Designing an antibody against a clostridial cytidine deaminase

An asparagine on a loop of the target, surrounded by heavy-chain residues, was the most distinctive feature of the site where this antibody Fv began. The target was cytidine deaminase from Clostridia. Every structure and outcome here was computed, and none was confirmed by experiment.

The target sequence was: MANMNLIREAIKVREKAYCPYSNFKVGAAVLFEDGNIYTGCNIENASFGATNCAERTAIFNGVSNGNRVIKEIALIGDTNSYTYPCGICRQVITEFAENENIKIYIVKNENDFIEKTLEEIMPGSFTKRDLE

The starting design was: VH: DVQLQESGPSLVKPSQTLSLTCSVTGDSISNFVWSWIRKFPGNRLEYMGYVLRDGSSSYNPSLKSRISITRDTSKNQYYLDLNSVTTEDTATYYCANITLEYWGQGTLVTVSA VL: DIVLTQSPATLSVTPGNSVSLSCRASQSIDDNLHWYQQKSHESPRLLIKYADELESGIPSRFRGRGRGTRFRLSINSVETEDFGMYFCQQNYRAPPTFGGGTKLEIK

Predicted structure:
């Protein structure tokens, strides 16, 4: 069943987005193995390479606090459509995911979301297994 | 205004399937996550499960082998099927949205030989 | 599962007096505790979400507080329409669970 607390945290952090160039707010909440939720929003930069997506912001927050294993993720972008992780963010998720079956919630609001597994959104993604 | 109305039989025999319908008006069911809750005699409430926008479902582990929640977007309805019922499944059944803000009026289902 | 324990099971009060209802969680649920009222032959009605956020259309005599494992619902100057069952509900960890309820009845 859905982790409604995780979804709520993603919705809340979305409002903190720094997105003056796209005007597109994204929020992410990540549950790590320590049982804590780490959040992040998109943090844009005029220089393309310095922009950081919400998912990576949340993941790096949790990893910087000593974590290595993602249990679940919630992601919200546009409240009128479902916002999926981009390719780079999908690879970062794959690096730290407990397995390919972790739950990823793609959120419009607390009453409207879908549940996916990492495998369902990232079939054929590049992983450590592909390097070995 | 979103409104929900449960319908179905009030009496079901043991070992049969309990089947209920929730009719939703005031919005499209494809825009939200919809759930079923039941209240036993003695005021114990149990969250049964939900159906997502894409038609997939998730269930309380206590019921997962017996329960099915499905929907029909063309009728703006979603459904509960509970298999192999016993007298312990006697309860008032409610449909609701996932945040439990909107509730149907409830329908009492008695399971009796 | 997270167990919610409500006390007292029954609370008798004279209209005009104030009451406080208790809900205790078996583990921390932060502020993810919601309060419902259910009168005879009616469906549950949401009163308070997230421990202290009053739902639109609910009278200001209802007030929630708490965080972690201990939560209270207060009703100032109880009115005759307030009698019925009160349930707490958590949505912090699946499956969502409810308390056993407190019956508010006329003294």
């Amino acid at each position: 069943m859905a982790n409604m607390n995780l979804i709520r945290e993603a919705i809340k952090v979305r409002e903190k987005a720094y997105c003056p160039y796209s005007n597109f707010k994204v929020g992410a909440a990540v549950l790590f193995e320590d049982g804590n939720i780490y959040t992040g929003c998109n943090i844009e930069n005029a220089s393309f390479g310095a922009t950081n997506c919400a998912e990576r912001t949340a993941i790096f927050n949790g990893v910087s606090n000593g974590n290595r294993v993602i249990k679940e993720i919630a992601l919200i972008g546009d409240t009128n459509s479902y916002t999926y992780p981009c390719g780079i963010c999908r690879q970062v998720i794959t690096e730290f995911a407990e397995n390919e079956n972790i739950k990823i919630y793609i959120v419009k609001n607390e009453n409207d979301f879908i549940e996916k597994t990492l495998e369902e959104i990232m079939p054929g993604s590049f992983t450590k297994r592909d390097l070995e | 205004d979103v409104q929900l109305q449960e319908s179905g039989p009030s009496l079901v025999k043991p070992s049969q399937t309990l089947s209920l319908t929730c009719s939703v008006t005031g919005d499209s069911i494809s825009n939200f996550v919809w759930s079923w809750i039941r209240k036993f005699p003695g005021n114990r409430l149990e969250y049964m499960g939900y159906v997502l926008r894409d038609g997939s479902s998730s269930y309380n582990p206590s019921l997962k082998s017996r329960i099915s929640i499905t929907r029909d977007t063309s009728k703006n309805q979603y459904y509960l099927d509970l298999n192999s019922v016993t007298t312990e499944d006697t309860a008032t059944y409610y449909c609701a949205n996932i945040t439990l803000e909107y509730w149907g009026q409830g329908t009492l289902v008695t399971v009796s030989a | 599962d997270i167990v919610l324990t409500q006390s007292p099971a029954t609370l008798s009060v004279t209209p005009g007096n104030s009451v406080s209802l208790s809900c205790r969680a078996s583990q921390s649920i932060d502020d993810n505790l919601h309060w419902y009222q259910q009168k005879s032959h009616e469906s549950p009605r949401l009163l308070i979400k997230y421990a202290d956020e009053l739902e639109s259309g609910i009278p200001s005599r209802f007030r929630g507080r708490g965080r972690g494992t201990r939560f209270r619902l207060s009703i100032n100057s109880v009115e005759t329409e307030d009698f019925g069952m009160y349930f707490c509900q958590q949505n912090y960890r699946a499956p969502p669970t409810f308390g056993g309820g407190t019956k508010l009845e006329i003294k």

HC and LC mark the binder's heavy and light chains, each numbered sequentially rather than by an antibody scheme. At the start, the HC hydrogen-bonded to that asparagine, target N111, and covered the adjoining strand. The LC lay against the helix bearing target M4, N5 and R8, and both chains met target M1.

The first candidate combined HC F32Y in CDR-H1 with HC Y50L in CDR-H2. The phenylalanine had rested on target N111, while the tyrosine had covered target M1 and A2 and hydrogen-bonded to the A2 backbone and E115. Under these substitutions, predicted binding was far worse, and the binder could not be placed reliably. Leucine cannot make the tyrosine's hydrogen bonds, a likely cause.

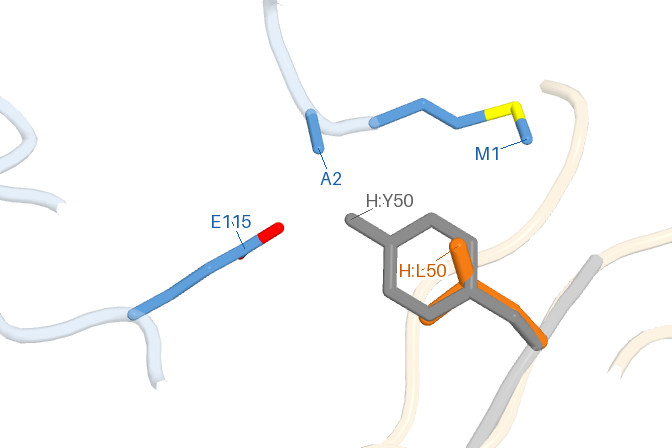
HC Y50L is laid onto the earlier pose near target M1, A2 and E115, with the old side chain gray, the new one orange and target residues blue. Here and below, any dashes link polar atoms that lie close in one sampled model; the text goes by what most predictions agree on, which may be fewer bonds.

Again from the starting design came HC N31H and LC A94Y. The CDR-H1 asparagine had grazed target N111 and D112, and the CDR-L3 alanine had touched target M1. In the model, the pair appeared to leave the binder far worse at binding. No dependable pose emerged, so crowding by the tyrosine was only a guess.

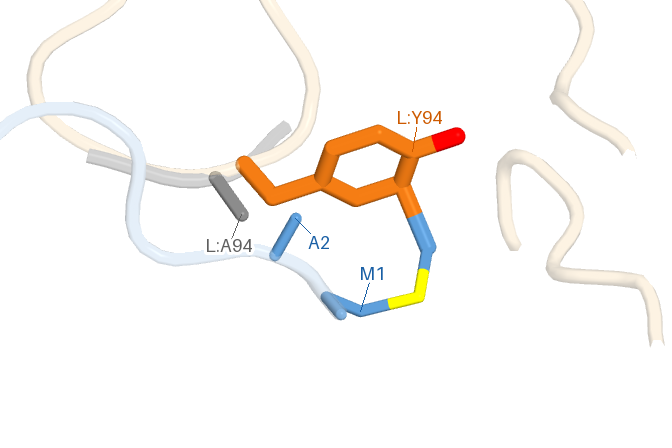
LC A94Y is shown with target M1 and A2.

HC F32Y was then paired with HC R53Y, whose CDR-H2 arginine had lain against target Y82 and hydrogen-bonded to it. With these, the binder was predicted to bind more tightly, and this became the working design. HC Y53 touched target Y82 and I114, HC Y32 stayed on target N111, and CDR-H3 gained contacts there. Broader nonpolar contact may have helped. That HC F32Y was tolerated here also pointed to HC Y50L as the earlier problem.

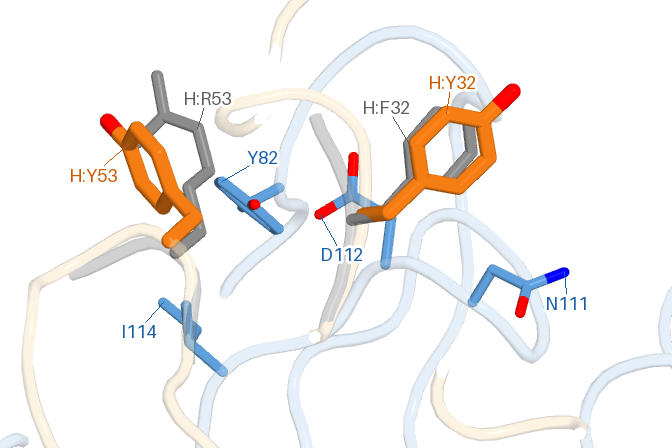
HC R53Y and F32Y are shown with target Y82, N111, D112 and I114.

Next, HC Y53D replaced that ring on target Y82 and I114, and LC Y92R replaced a CDR-L3 ring on target N5. The modelled interface was far less stable, so both were dropped. The pose shifted, although the arginine still met target N5. The aspartate hydrogen-bonded to target Y82 but sat near target D112, where like charges probably repelled.

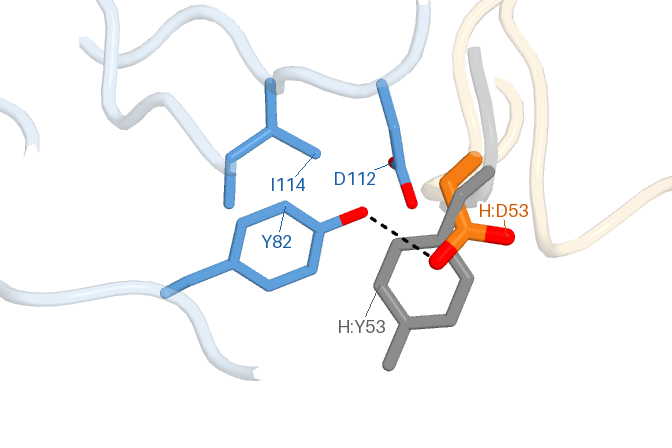
HC Y53D is shown with target Y82, D112 and I114.

The binder was next altered by HC D54G, where the aspartate had brushed target I114 and K116, and LC N32Q, where the CDR-L1 asparagine had hydrogen-bonded to target N5. Its predicted grip was greatly loosened. Without a trustworthy pose, the contacts offered no explanation.

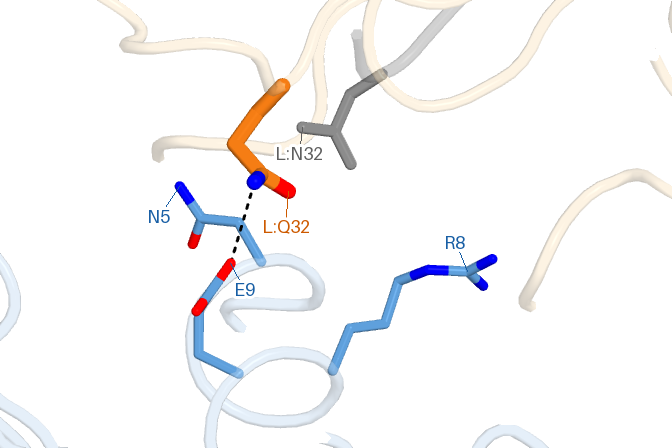
LC N32Q is shown with target N5, R8 and E9.

Another candidate joined HC S58M to LC D31Y. The serine had touched target M1 and hydrogen-bonded to its backbone, and the aspartate had formed a salt bridge with target R8. The pair seemed to hurt predicted binding badly. The binder's position was uncertain, but neither new side chain could reproduce the old polar interaction, which plausibly mattered.

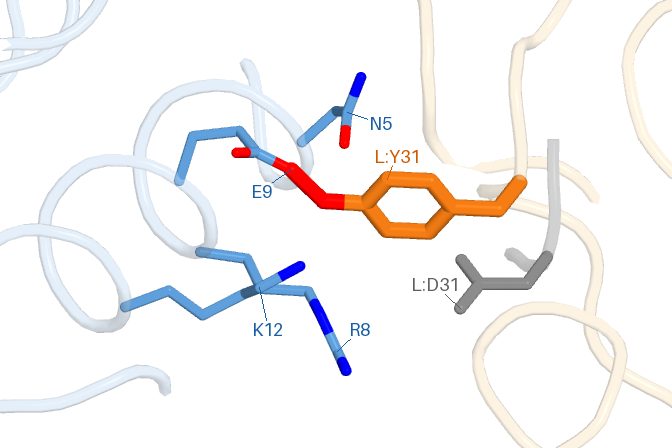
LC D31Y is shown with target N5, R8, E9 and K12.

In CDR-H3 came HC I98L and T99I. The isoleucine had touched target M4, N111 and F113. The threonine had touched target E110 and held N111 through backbone and side-chain hydrogen bonds. Under these substitutions, computed binding was far worse. Leucine kept its neighbours and added a backbone bond to target N111, but HC I99 retained only target E110. Losing the threonine's bonds was the likely cost.

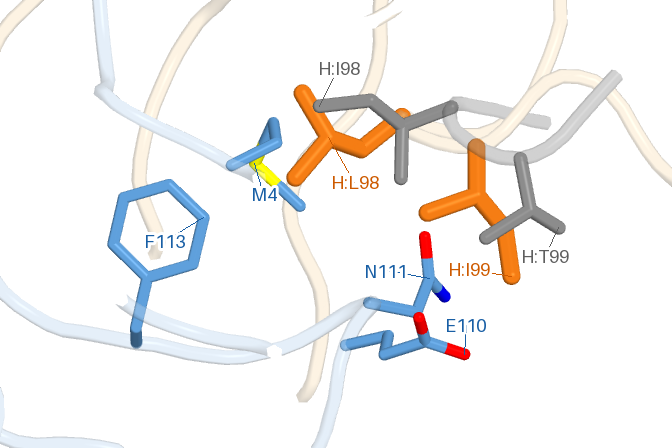
HC I98L and T99I are shown with target M4, E110, N111 and F113.

LC Y50D and N91V followed. The CDR-L2 tyrosine had leaned on target R8 and hydrogen-bonded to E110, and the CDR-L3 asparagine had touched target M4. In the model, these left the binder far worse at binding, with no reliable pose. A short acid may have been a poor replacement for a ring that reached target E110.

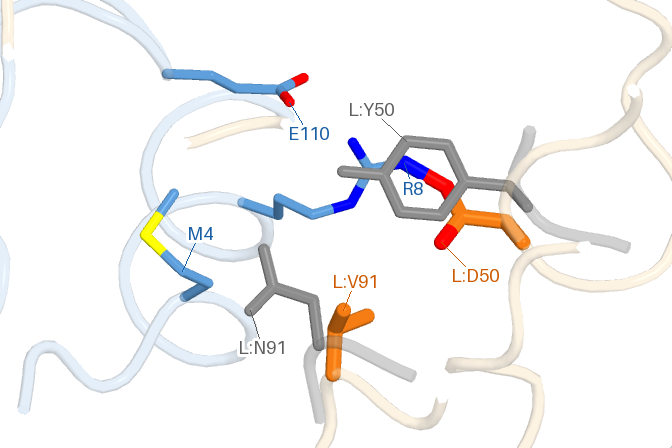
LC Y50D and N91V are shown with target M4, R8 and E110.

HC I98V shortened the side chain on target M4, N111 and F113, while LC P95L replaced a CDR-L3 proline that had scarcely reached target M1. With both, the binder was predicted to bind far more tightly, and they entered the working design. The valine's packing narrowed to target N111. The leucine settled on target M1 in place of LC A94 and P96, and LC N32 lost its bond to target N5. However, LC Y92 gained backbone-to-backbone hydrogen bonds with target M4 and N5, and LC R93 reached target N3. Removing proline may have freed the loop to fit the start of the helix.

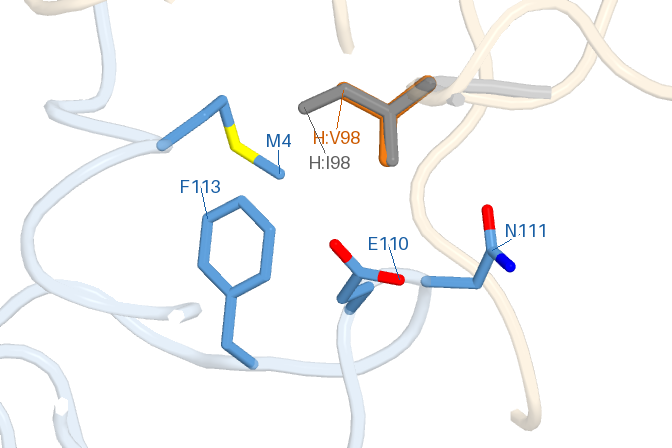
HC I98V is shown with target M4, E110, N111 and F113.

Then came HC L52S and Y53G. The leucine had covered target F113, I114 and E115, and the tyrosine target Y82 and I114. The modelled interface afterwards was more stable, and both were carried forward. The small residues hardly touched the target, but HC V33 gained target D112, HC Y50 gained target F113, and HC D54 gained target I114. Less bulk perhaps let these neighbours approach the strand.

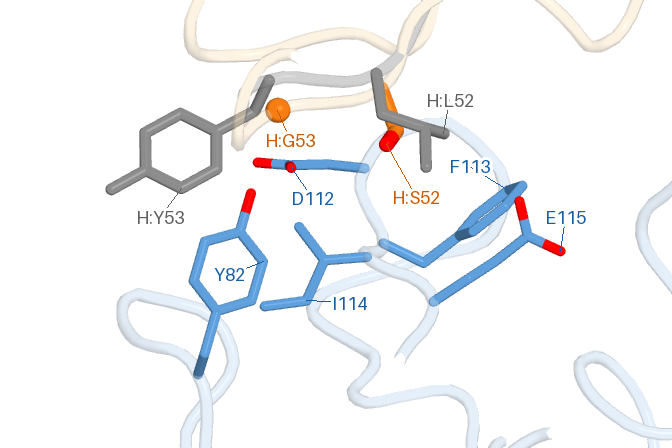
HC L52S and Y53G are shown with target Y82, D112, F113, I114 and E115.

That design was altered by HC V33K and LC Y50D. The valine had touched target N111, D112 and F113, with a backbone bond to N111, and the tyrosine had spanned target R8 and E110. The computed grip was much loosened. The lysine formed a salt bridge with target E115, and the aspartate one with target R8. Yet HC D54 lost target I114 and its bridge to K116, and LC D30 came near the like charge of target E9. These costs may have outweighed the new pairings.

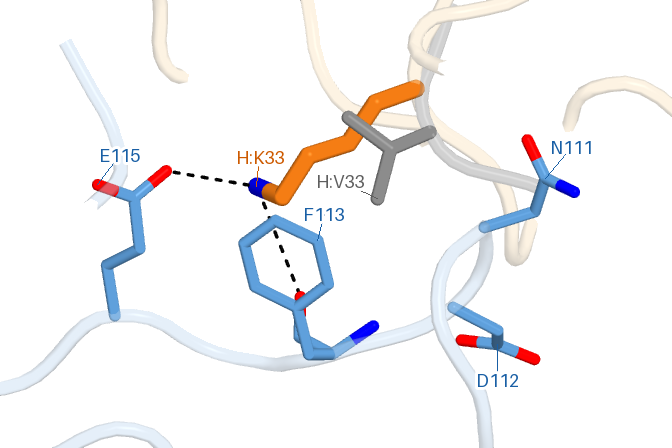
HC V33K is shown with target N111, D112, F113 and E115.

HC G53L was tried with LC Y92N. The glycine had skimmed target Y82, F113 and I114, while the tyrosine had rested on target N5 and made backbone bonds to M4 and N5. The pair seemed to hurt modelled binding greatly. Leucine reached target Y82 and asparagine hydrogen-bonded to target N5, but the backbone bond to target M4 vanished and LC R93 released target N5. The ring may have helped position CDR-L3.

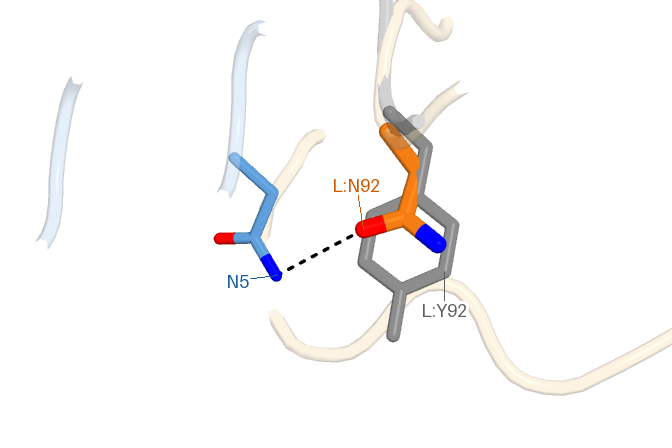
LC Y92N is shown with target N5.

HC Y50F came with LC A94M. The tyrosine had covered target M1, A2 and F113 and hydrogen-bonded to A2 and E115, while the alanine only grazed target M1 and A2. Under this pair, expected binding was far worse. Phenylalanine kept the packing without either bond, methionine added little, and CDR-L3 lost bonds to target M4 and N5. As with HC Y50L, the missing hydroxyl was a plausible cause.

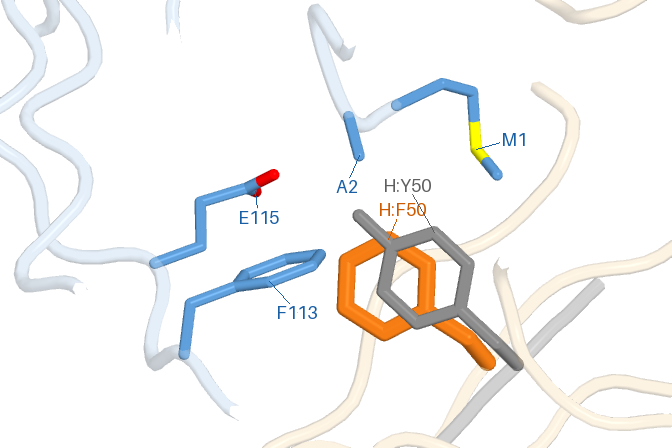
HC Y50F is shown with target M1, A2, F113 and E115.

HC G53S changed the glycine near target Y82, F113 and I114, while LC L95P restored proline where leucine had touched target M1. In the model, this left the binder worse at binding. Serine hydrogen-bonded to target D112 and F113, but proline hardly met target M1, and LC Y92 lost both backbone bonds. This reversal supported the idea that proline constrained CDR-L3.

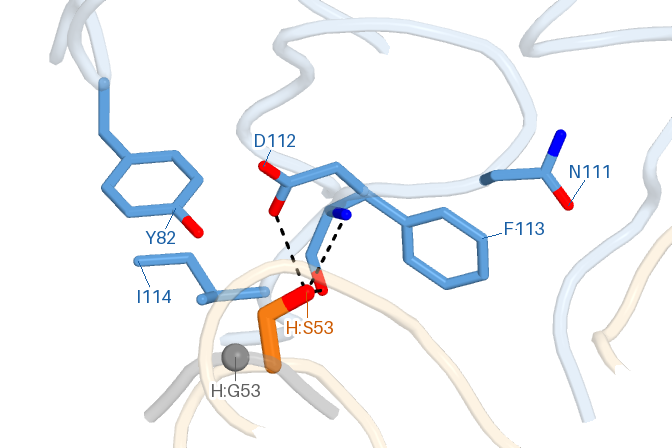
HC G53S is shown with target Y82, N111, D112, F113 and I114.

LC Y50R and L95Y replaced the tyrosine on target R8 and E110 and the leucine on target M1. With these, the binder was predicted to bind far less tightly. The arginine formed a salt bridge with target E110 but lay against R8, probably with repulsion. The new tyrosine still touched target M1, although CDR-L3 lost bonds to target M4 and N5.

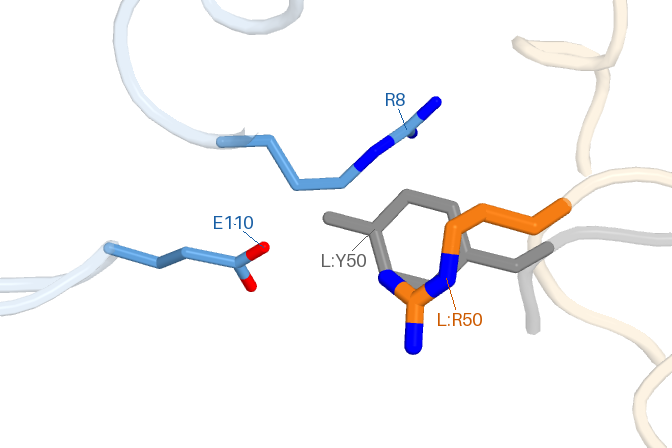
LC Y50R is shown with target R8 and E110.

HC S52E and LC Y50F changed the serine that brushed target F113 and I114 and the tyrosine spanning target R8 and E110. The computed interface was far less stable. The pose moved, and neither new residue kept a steady contact. An acid introduced near target E115, the lost hydroxyl, or both could have been responsible.

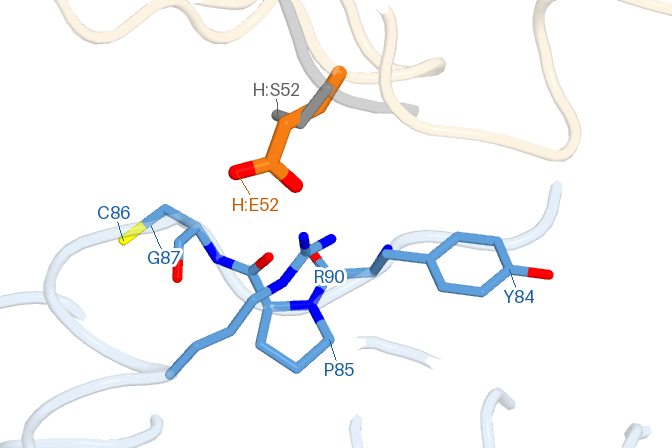
HC S52E is shown with the old binder laid onto the new pose, alongside target Y84, P85, C86, G87 and R90.

The best design overall carried HC F32Y, L52S, R53G and I98V with LC P95L, and was predicted to bind far better than the start.

Its sequence was: VH: DVQLQESGPSLVKPSQTLSLTCSVTGDSISNYVWSWIRKFPGNRLEYMGYVSGDGSSSYNPSLKSRISITRDTSKNQYYLDLNSVTTEDTATYYCANVTLEYWGQGTLVTVSA VL: DIVLTQSPATLSVTPGNSVSLSCRASQSIDDNLHWYQQKSHESPRLLIKYADELESGIPSRFRGRGRGTRFRLSINSVETEDFGMYFCQQNYRALPTFGGGTKLEIK

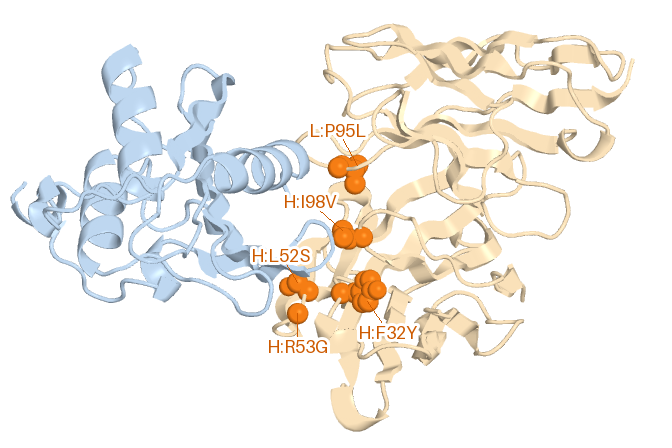
The final complex is shown with the target pale blue, the binder pale orange and side chains that differ from the start as orange spheres.

Because substitutions came in pairs, preferences at single positions remained inferences. The predictions favored holding target N111 through the HC V33 backbone and the polar side chains of HC N97 and T99, with HC Y32 and V98 alongside. They favored tyrosine at HC 50, bonding to target A2 and E115, and at LC 50, spanning target R8 and E110. The best design also kept LC D31 and HC D54 paired with target R8 and K116, and HC S58 on target M1.

The predictions further favored small residues together at HC 52 and 53, and leucine at LC 95, with the LC Y92 backbone meeting target M4 and N5. They disfavored proline at LC 95, removing hydroxyls that made hydrogen bonds, placing like charges beside target D112 or R8, and adding salt bridges at the expense of existing contacts.